The starting design is an 88-residue helical minibinder, and the prediction cannot say with confidence how it sits on its target, the glutamine amidotransferase domain of GMP synthase from Deinococcus radiodurans. Every structure and every effect on binding described here is a computed estimate, not a measurement.

Target sequence: SIVILDFGSQFTRLITRRFRELGAYSVILPGTASLERIQQENPQGIVLSGGPSSVYDEGAPRPAPGVLDLNVPILGVCYGMQYLAHEAGGDVKRAGKREYGKADLTEYGGRLFEGIQGEFVAWMSHSDSVTQLPQGYQVVARTEHTPVTAIENNDTRRYGVQFHPEVVHTPKGGQMLANFLDICGVTRD

Starting binder sequence: SNPYEGLDPEELADEKDGDRIDDLLWELMYLLFYLQDYAKANPKKTARVKKRIKELTAELKKTKQYKKGKKDGDDILEIARKIVEAAQ

Predicted complex (target, then binder):
């Protein structure tokens, strides 16, 4: 199963729906759910949802202590990606100009995009972006205005995307989510 | 696979309610995509699309999940308003 930690995204339910369509069971828990509560689900992987916070806001939500130390793959989406990068020692900055709507990935590759070819259009909605990668991570996608659009650390199995793969405006997002399930070793129906 | 297969009656009812909200989101986002690409190509259709977007956002605002707005960056209702305004 996949545990989805909800940090306030309007799209968190769509993540669960995409996984179910791919034949995988998932459950949504509050982003601050305790380590013990998460372990009760015996997760094969964790998704950190997007949300409205900046990682620098006082009171920004964060996973409970020990969650990021779990030996399972973790995918961070938008805020979740920024949180992963920040916690691993990377740098996140508030963008001066908000970017929303359609964006084309100018480059993409790595494990998250395995088997995906051709045009990759994504739905972007962010006011912060990762500006310096943490140690062990590599950039695996970019747009014209967002040089760090996806990141991977294949040694720790930590992944991040700055777009919403769960929405229809990211047409190949389901293929990317299927690749994440494969990384998690999830048996799909 | 069938997304409803294997669910007990209570889980199935919850999934159907969520499916309705997700279908509203699907249609809303599809129409926003249309406006961003094609608003100038057909003014009559653009007007109908804008009207439908207003109906969809009003319906979403009645739900607990969307009744209280979100902060900057991920509020689909704010993004919808901006896209509709830009589609002249």
């Amino acid at each position: 199963s996949i545990v989805i930690l909800d940090f306030g995204s309007q799209f968190t339910r769509l993540i669960t729906r995409r996984f179910r369509e791919l034949g995988a069971y998932s459950v949504i828990l509050p982003g601050t759910a305790s380590l013990e509560r998460i372990q009760q689900e015996n997760p094969q992987g964790i998704v950190l949802s997007g949300g409205p916070s900046s990682v620098y806001d006082e009171g920004a939500p964060r996973p409970a202590p020990g969650v990021l130390d779990l030996n399972v793959p973790i995918l961070g989406v938008c805020y979740g990606m920024q949180y992963l990068a920040h916690e691993a020692g990377g740098d996140v900055k508030r963008a001066g100009k908000r970017e929303y709507g359609k964006a084309d990935l100018t480059e993409y590759g790595g494990r998250l995009f395995e088997g995906i070819q051709g045009e990759f259009v994504a739905w972007m909605s962010h006011s912060d972006s990762v500006t310096q990668l943490p140690q062990g991570y590599q950039v695996v996608a970019r747009t014209e205005h967002t040089p760090v659009t996806a990141i991977e650390n294949n040694d720790t199995r930590r992944y991040g995307v700055q777009f919403h793969p769960e929405v229809v405006h990211t047409p190949k997002g389901g293929q990317m989510l299927a690749n994440f399930l494969d990384i998690c070793g999830v048996t799909r129906d | 696979s069938n997304p409803y297969e294997g669910l007990d009656p209570e889980e199935l009812a919850d999934e159907k309610d969520g499916d309705r909200i997700d279908d509203l989101l699907w249609e809303l986002m599809y129409l926003l995509f249309y406006l961003q690409d094609y608003a100038k190509a057909n003014p009559k259709k653009t007007a109908r699309v804008k009207k439908r977007i207003k109906e969809l956002t009003a319906e979403l605002k009645k739900t607990k999940q969307y009744k209280k707005g979100k902060k900057d960056g991920d509020d689909i209702l704010e993004i919808a308003r901006k896209i509709v305004e830009a589609a002249q």

If D19W is engineered into helix 1 of this binder, the target is predicted to find it a looser partner. Neither version has a reliable placement, so contacts cannot explain the drop. The starting design remains the running best.

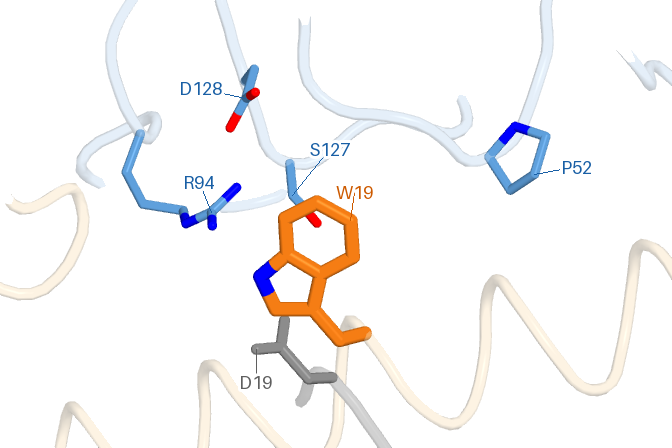
D19W, with the old binder overlaid on the new pose: old side chain gray, new one orange, and target P52, R94, S127 and D128 blue. Dashes in these pictures mark polar contacts in a single prediction; some don't hold up in repeat predictions, and the text doesn't count them.

Here D22N, also in helix 1, lowers predicted binding. The substitution removes a negative charge with little change in shape, but with both poses uncertain, no particular contact can be blamed.

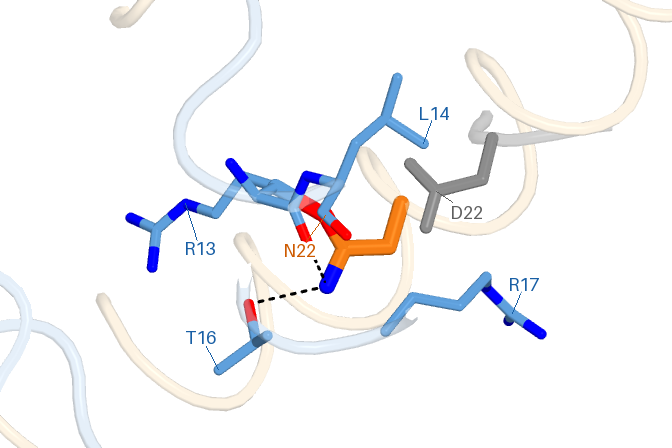
D22N beside target R13, L14, T16 and R17.

With W26E, the modelled affinity of the binder for the target rises, and a definite pose emerges. From helix 1, the glutamate lies against target L14 and forms salt bridges with target R17 and R18. An acid probably suits these two arginines better than a bulky, neutral ring does. This mutant becomes the running best.

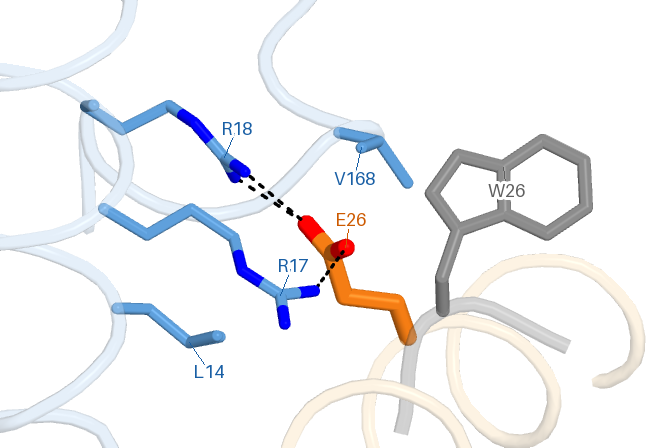
W26E with target L14, R17, R18 and V168.

The expected effect of D72N on affinity is negligible. In helix 4, the aspartate rests against target R98, whereas the asparagine finds no lasting partner. Binder Q36, K71 and K82 also lose contacts with target G101, P52 and Y100, respectively, apparently at little cost. D72 stays.

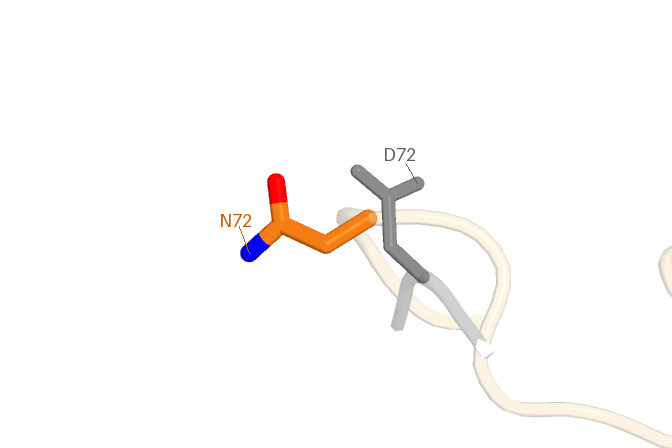
D72N, with no target residue near enough to draw.

If D37T is introduced, the target should find the binder an essentially unchanged partner, by prediction. The helix 1 aspartate forms a salt bridge with target K102, which threonine only grazes. Binder F33 gains a backbone hydrogen bond to target H169, while binder M29 and Y66 lose contacts. These shifts may roughly cancel, and the substitution is not kept.

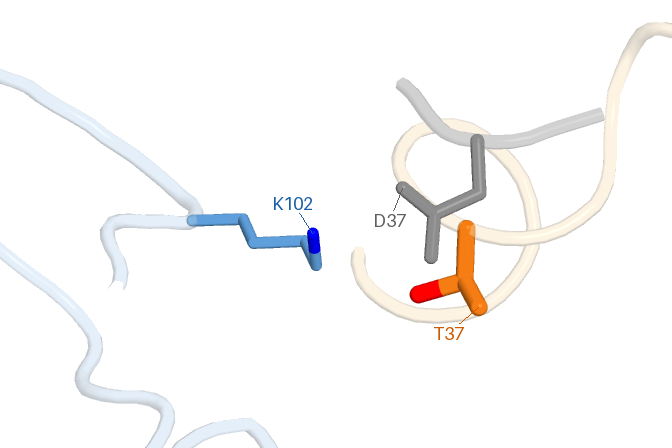
D37T next to target K102.

Here D22F lowers computed binding. In the running best, D22 pairs with target R13 and leans on target L14, but the mutant has no dependable pose. Phenylalanine could in principle pack against a leucine, yet it cannot replace the salt bridge, which is the likely loss.

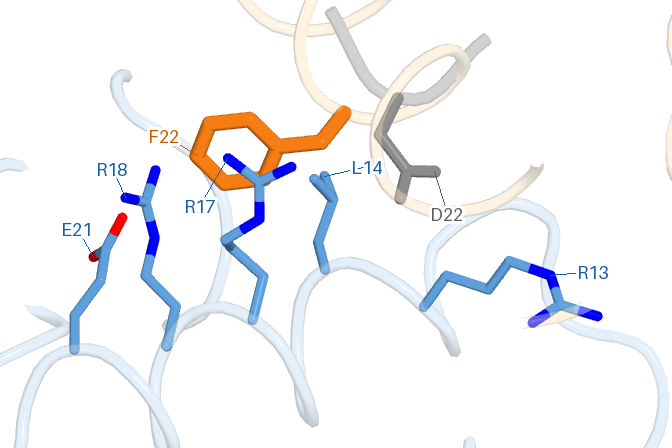
D22F among target R13, L14, R17, R18 and E21.

With Y30M, predicted affinity stays about where it was. This helix 1 position hydrogen-bonds to target H169 through its own backbone, and the bond survives the swap. Methionine adds packing against target V168, while binder D19, Q36 and K71 lose contacts. The running best keeps Y30.

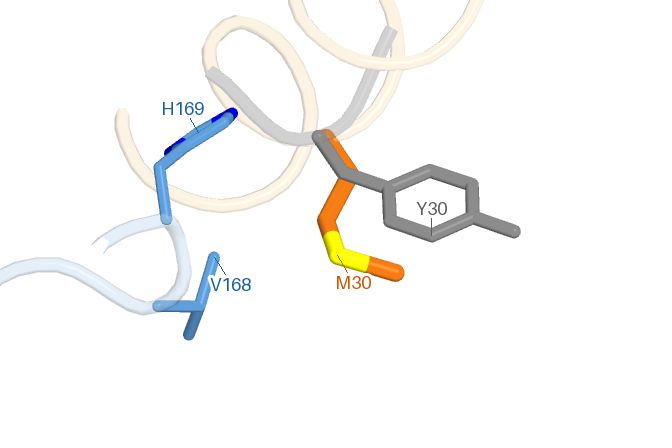
Y30M beside target V168 and H169.

The modelled effect of K71M on affinity is detrimental. The helix 4 lysine lies against target P52 and donates a hydrogen bond to its backbone. Methionine has a similar reach but no side-chain donor, which may be why the mutant's placement becomes uncertain.

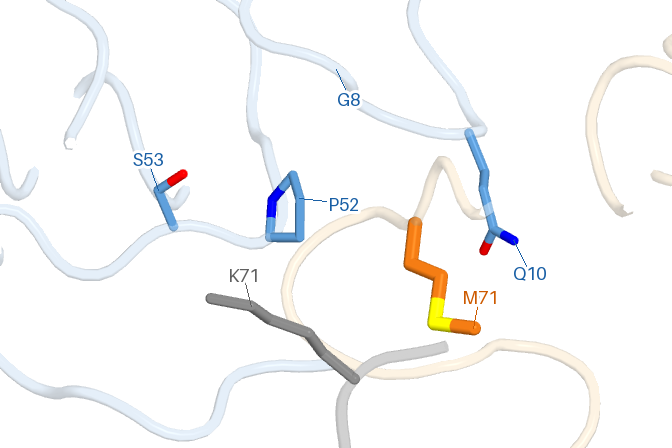
K71M overlaid on the earlier pose, with target G8, Q10, P52 and S53.

If G73Y is built into helix 4, the target is predicted to find the binder a far looser partner. The glycine only brushes target R98, S125 and H126, and with tyrosine no clear pose remains. There is probably too little room here for a large ring.

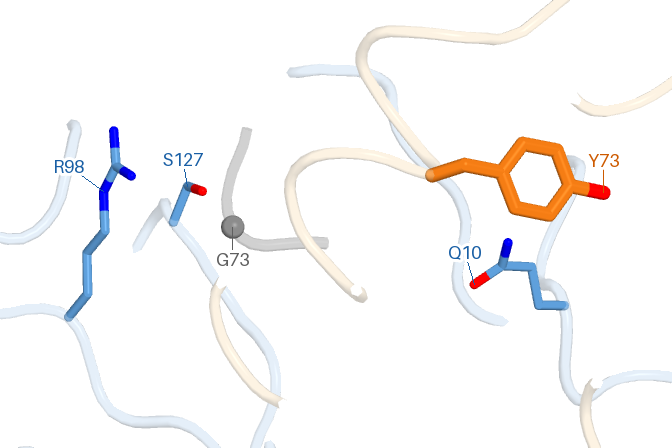
G73Y overlaid on the earlier pose, with target Q10, R98 and S127.

Here D22Q lowers expected binding and leaves the pose in doubt. Glutamine is polar but neutral, so it cannot reproduce the salt bridge to target R13. Together with the asparagine and phenylalanine mutants, this suggests that the charge itself matters.

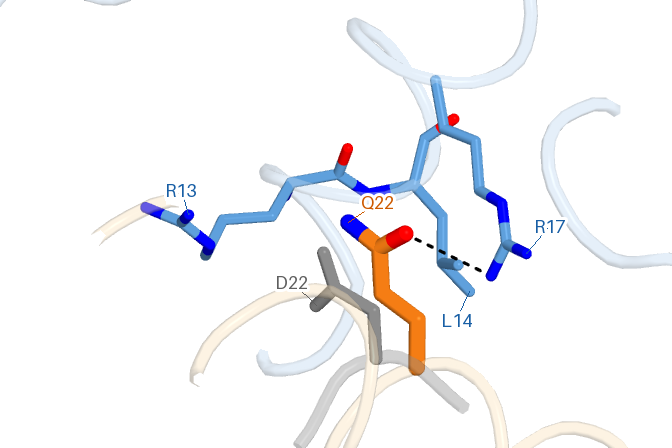
D22Q near target R13, L14 and R17.

With I76K, computed affinity falls steeply. The helix 4 isoleucine nestles against target Q10, F11 and W123, and its backbone hydrogen-bonds to that glutamine. The mutant cannot be placed reliably, presumably because a charge is costly to bury against this largely aromatic patch.

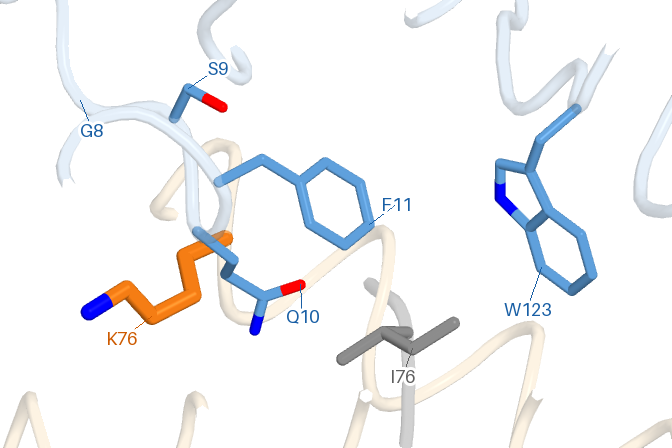
I76K overlaid on the earlier pose, with target G8, S9, Q10, F11 and W123.

The predicted effect of I21H on affinity is strongly beneficial. In helix 1, isoleucine has no consistent target contact and histidine only skims target Q10, so direct contacts explain little. Elsewhere, binder E15 and D19 gain salt bridges to target R13, and the backbone of binder G18 hydrogen-bonds to it. Binder Y66 loses its hold on target Q10, and binder K71 its hydrogen bond to target P52. The helix may be settling more favorably against the arginine. I21H joins W26E in the running best.

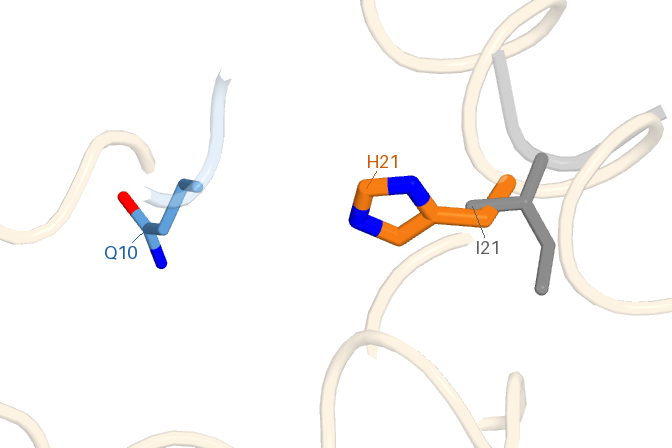
I21H beside target Q10.

If E26A is engineered into this binder, the target is expected to find it a much looser partner. Alanine gives up the salt bridges to target R17 and R18 and the packing against target L14, making only glancing contact with target H169. Binder L25 also comes away from target L14. The earlier gain from W26E therefore seems to depend on glutamate itself, beyond the removal of a bulky ring.

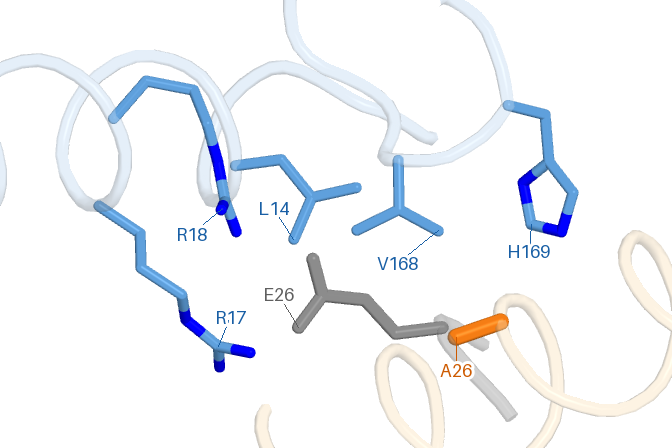
E26A with target L14, R17, R18, V168 and H169.

Here D75K raises predicted binding. The helix 4 aspartate hydrogen-bonds to target Q10, whereas the longer lysine lies against target P52 and bonds to its backbone. Target Q10 gains contacts with binder H21, L25 and Y66, although binder I76 loses its hydrogen bond to that residue and its packing against target W123. The new contacts apparently outweigh the losses, and D75K is carried into the running best.

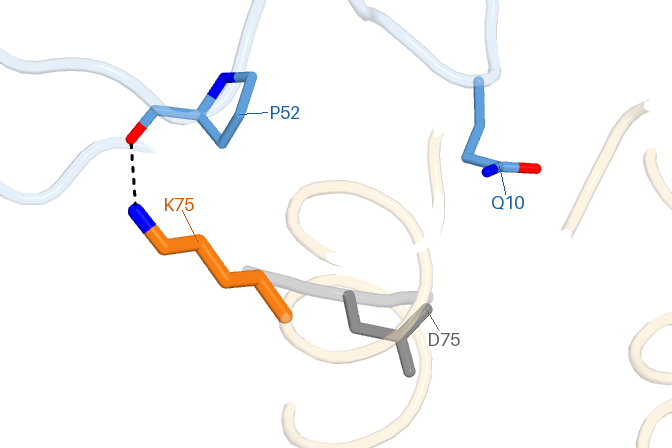
D75K with target Q10 and P52.

With D72L, modelled affinity falls. In the running best, D72 now sits against target S9, Q10 and P52 and hydrogen-bonds to the backbone of that glutamine. Leucine touches target S9, G51 and P52 but cannot make this bond, and binder K75 loses its grip on the proline. Since asparagine is tolerated in the earlier setting, polarity may matter more here than charge.

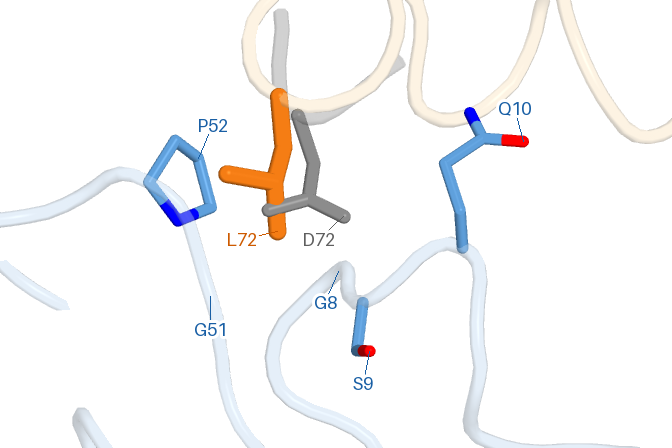
D72L among target G8, S9, Q10, G51 and P52.

The computed effect of D22P on affinity is detrimental. Proline still touches target R13 but forfeits the salt bridge and the contact with target L14. Farther along helix 1, binder Q36 and D37 lose contacts with target K102. Proline may distort the helix, though the missing charge is what all the substitutions at this position share.

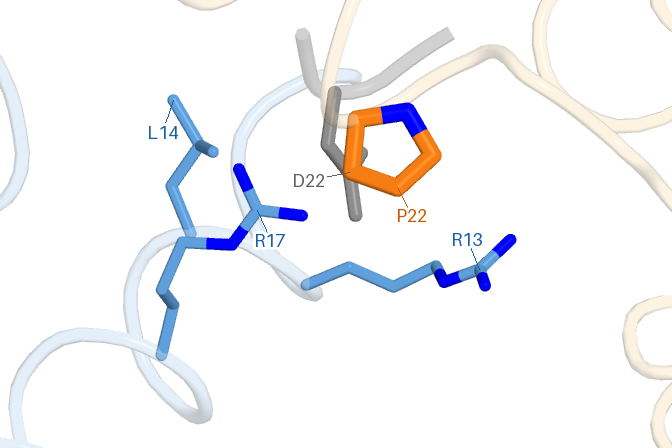
D22P near target R13, L14 and R17.

If D19E is introduced, the target is predicted to find the binder much the same partner. The longer acid loses the salt bridge to target R13 and only grazes target R13 and R17. That bridge appears dispensable, perhaps because binder E15 and D22 also engage the same arginine. D19 stays.

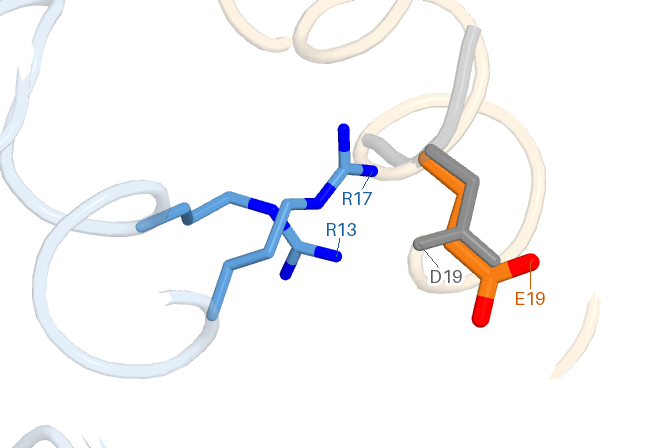
D19E beside target R13 and R17.

The best design overall carries I21H, W26E and D75K. It is predicted to bind far better than the starting design, and its interface is modelled with confidence.

Final binder sequence: SNPYEGLDPEELADEKDGDRHDDLLEELMYLLFYLQDYAKANPKKTARVKKRIKELTAELKKTKQYKKGKKDGDKILEIARKIVEAAQ

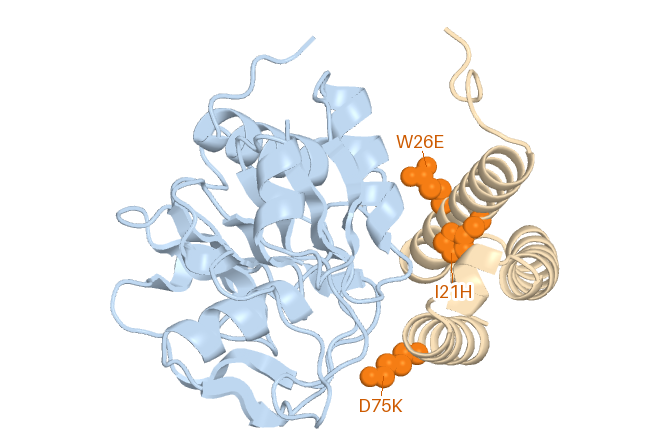
The final complex, with the target pale blue, the binder pale orange and the side chains that differ from the start as orange spheres.

The predictions favor a binder that presents acids to the target's arginine-rich helix. Binder E26 pairs with target R17 and R18, and binder D22 with target R13, while both rest against target L14. Binder E15, D19 and D23 add further salt bridges. Histidine is strongly preferred to isoleucine at binder position 21, where it ends up hydrogen-bonding to target Q10.

Beside these charges lies a hydrophobic patch, where binder L25, M29, L32, F33, I76, I79 and I83 together cover target F11 and W123, although only I76 is tested by substitution. The target loops around Q10 and P52 favor side chains that can hydrogen-bond to backbone, with lysines at binder positions 71 and 75 and a polar residue at 72. Binder positions 19, 30 and 37 show some latitude.

On the binder, the predictions argue against removing the acid at 22 or 26, placing a lysine at 76, putting a large ring at 19 or 73, or making 71 or 72 hydrophobic.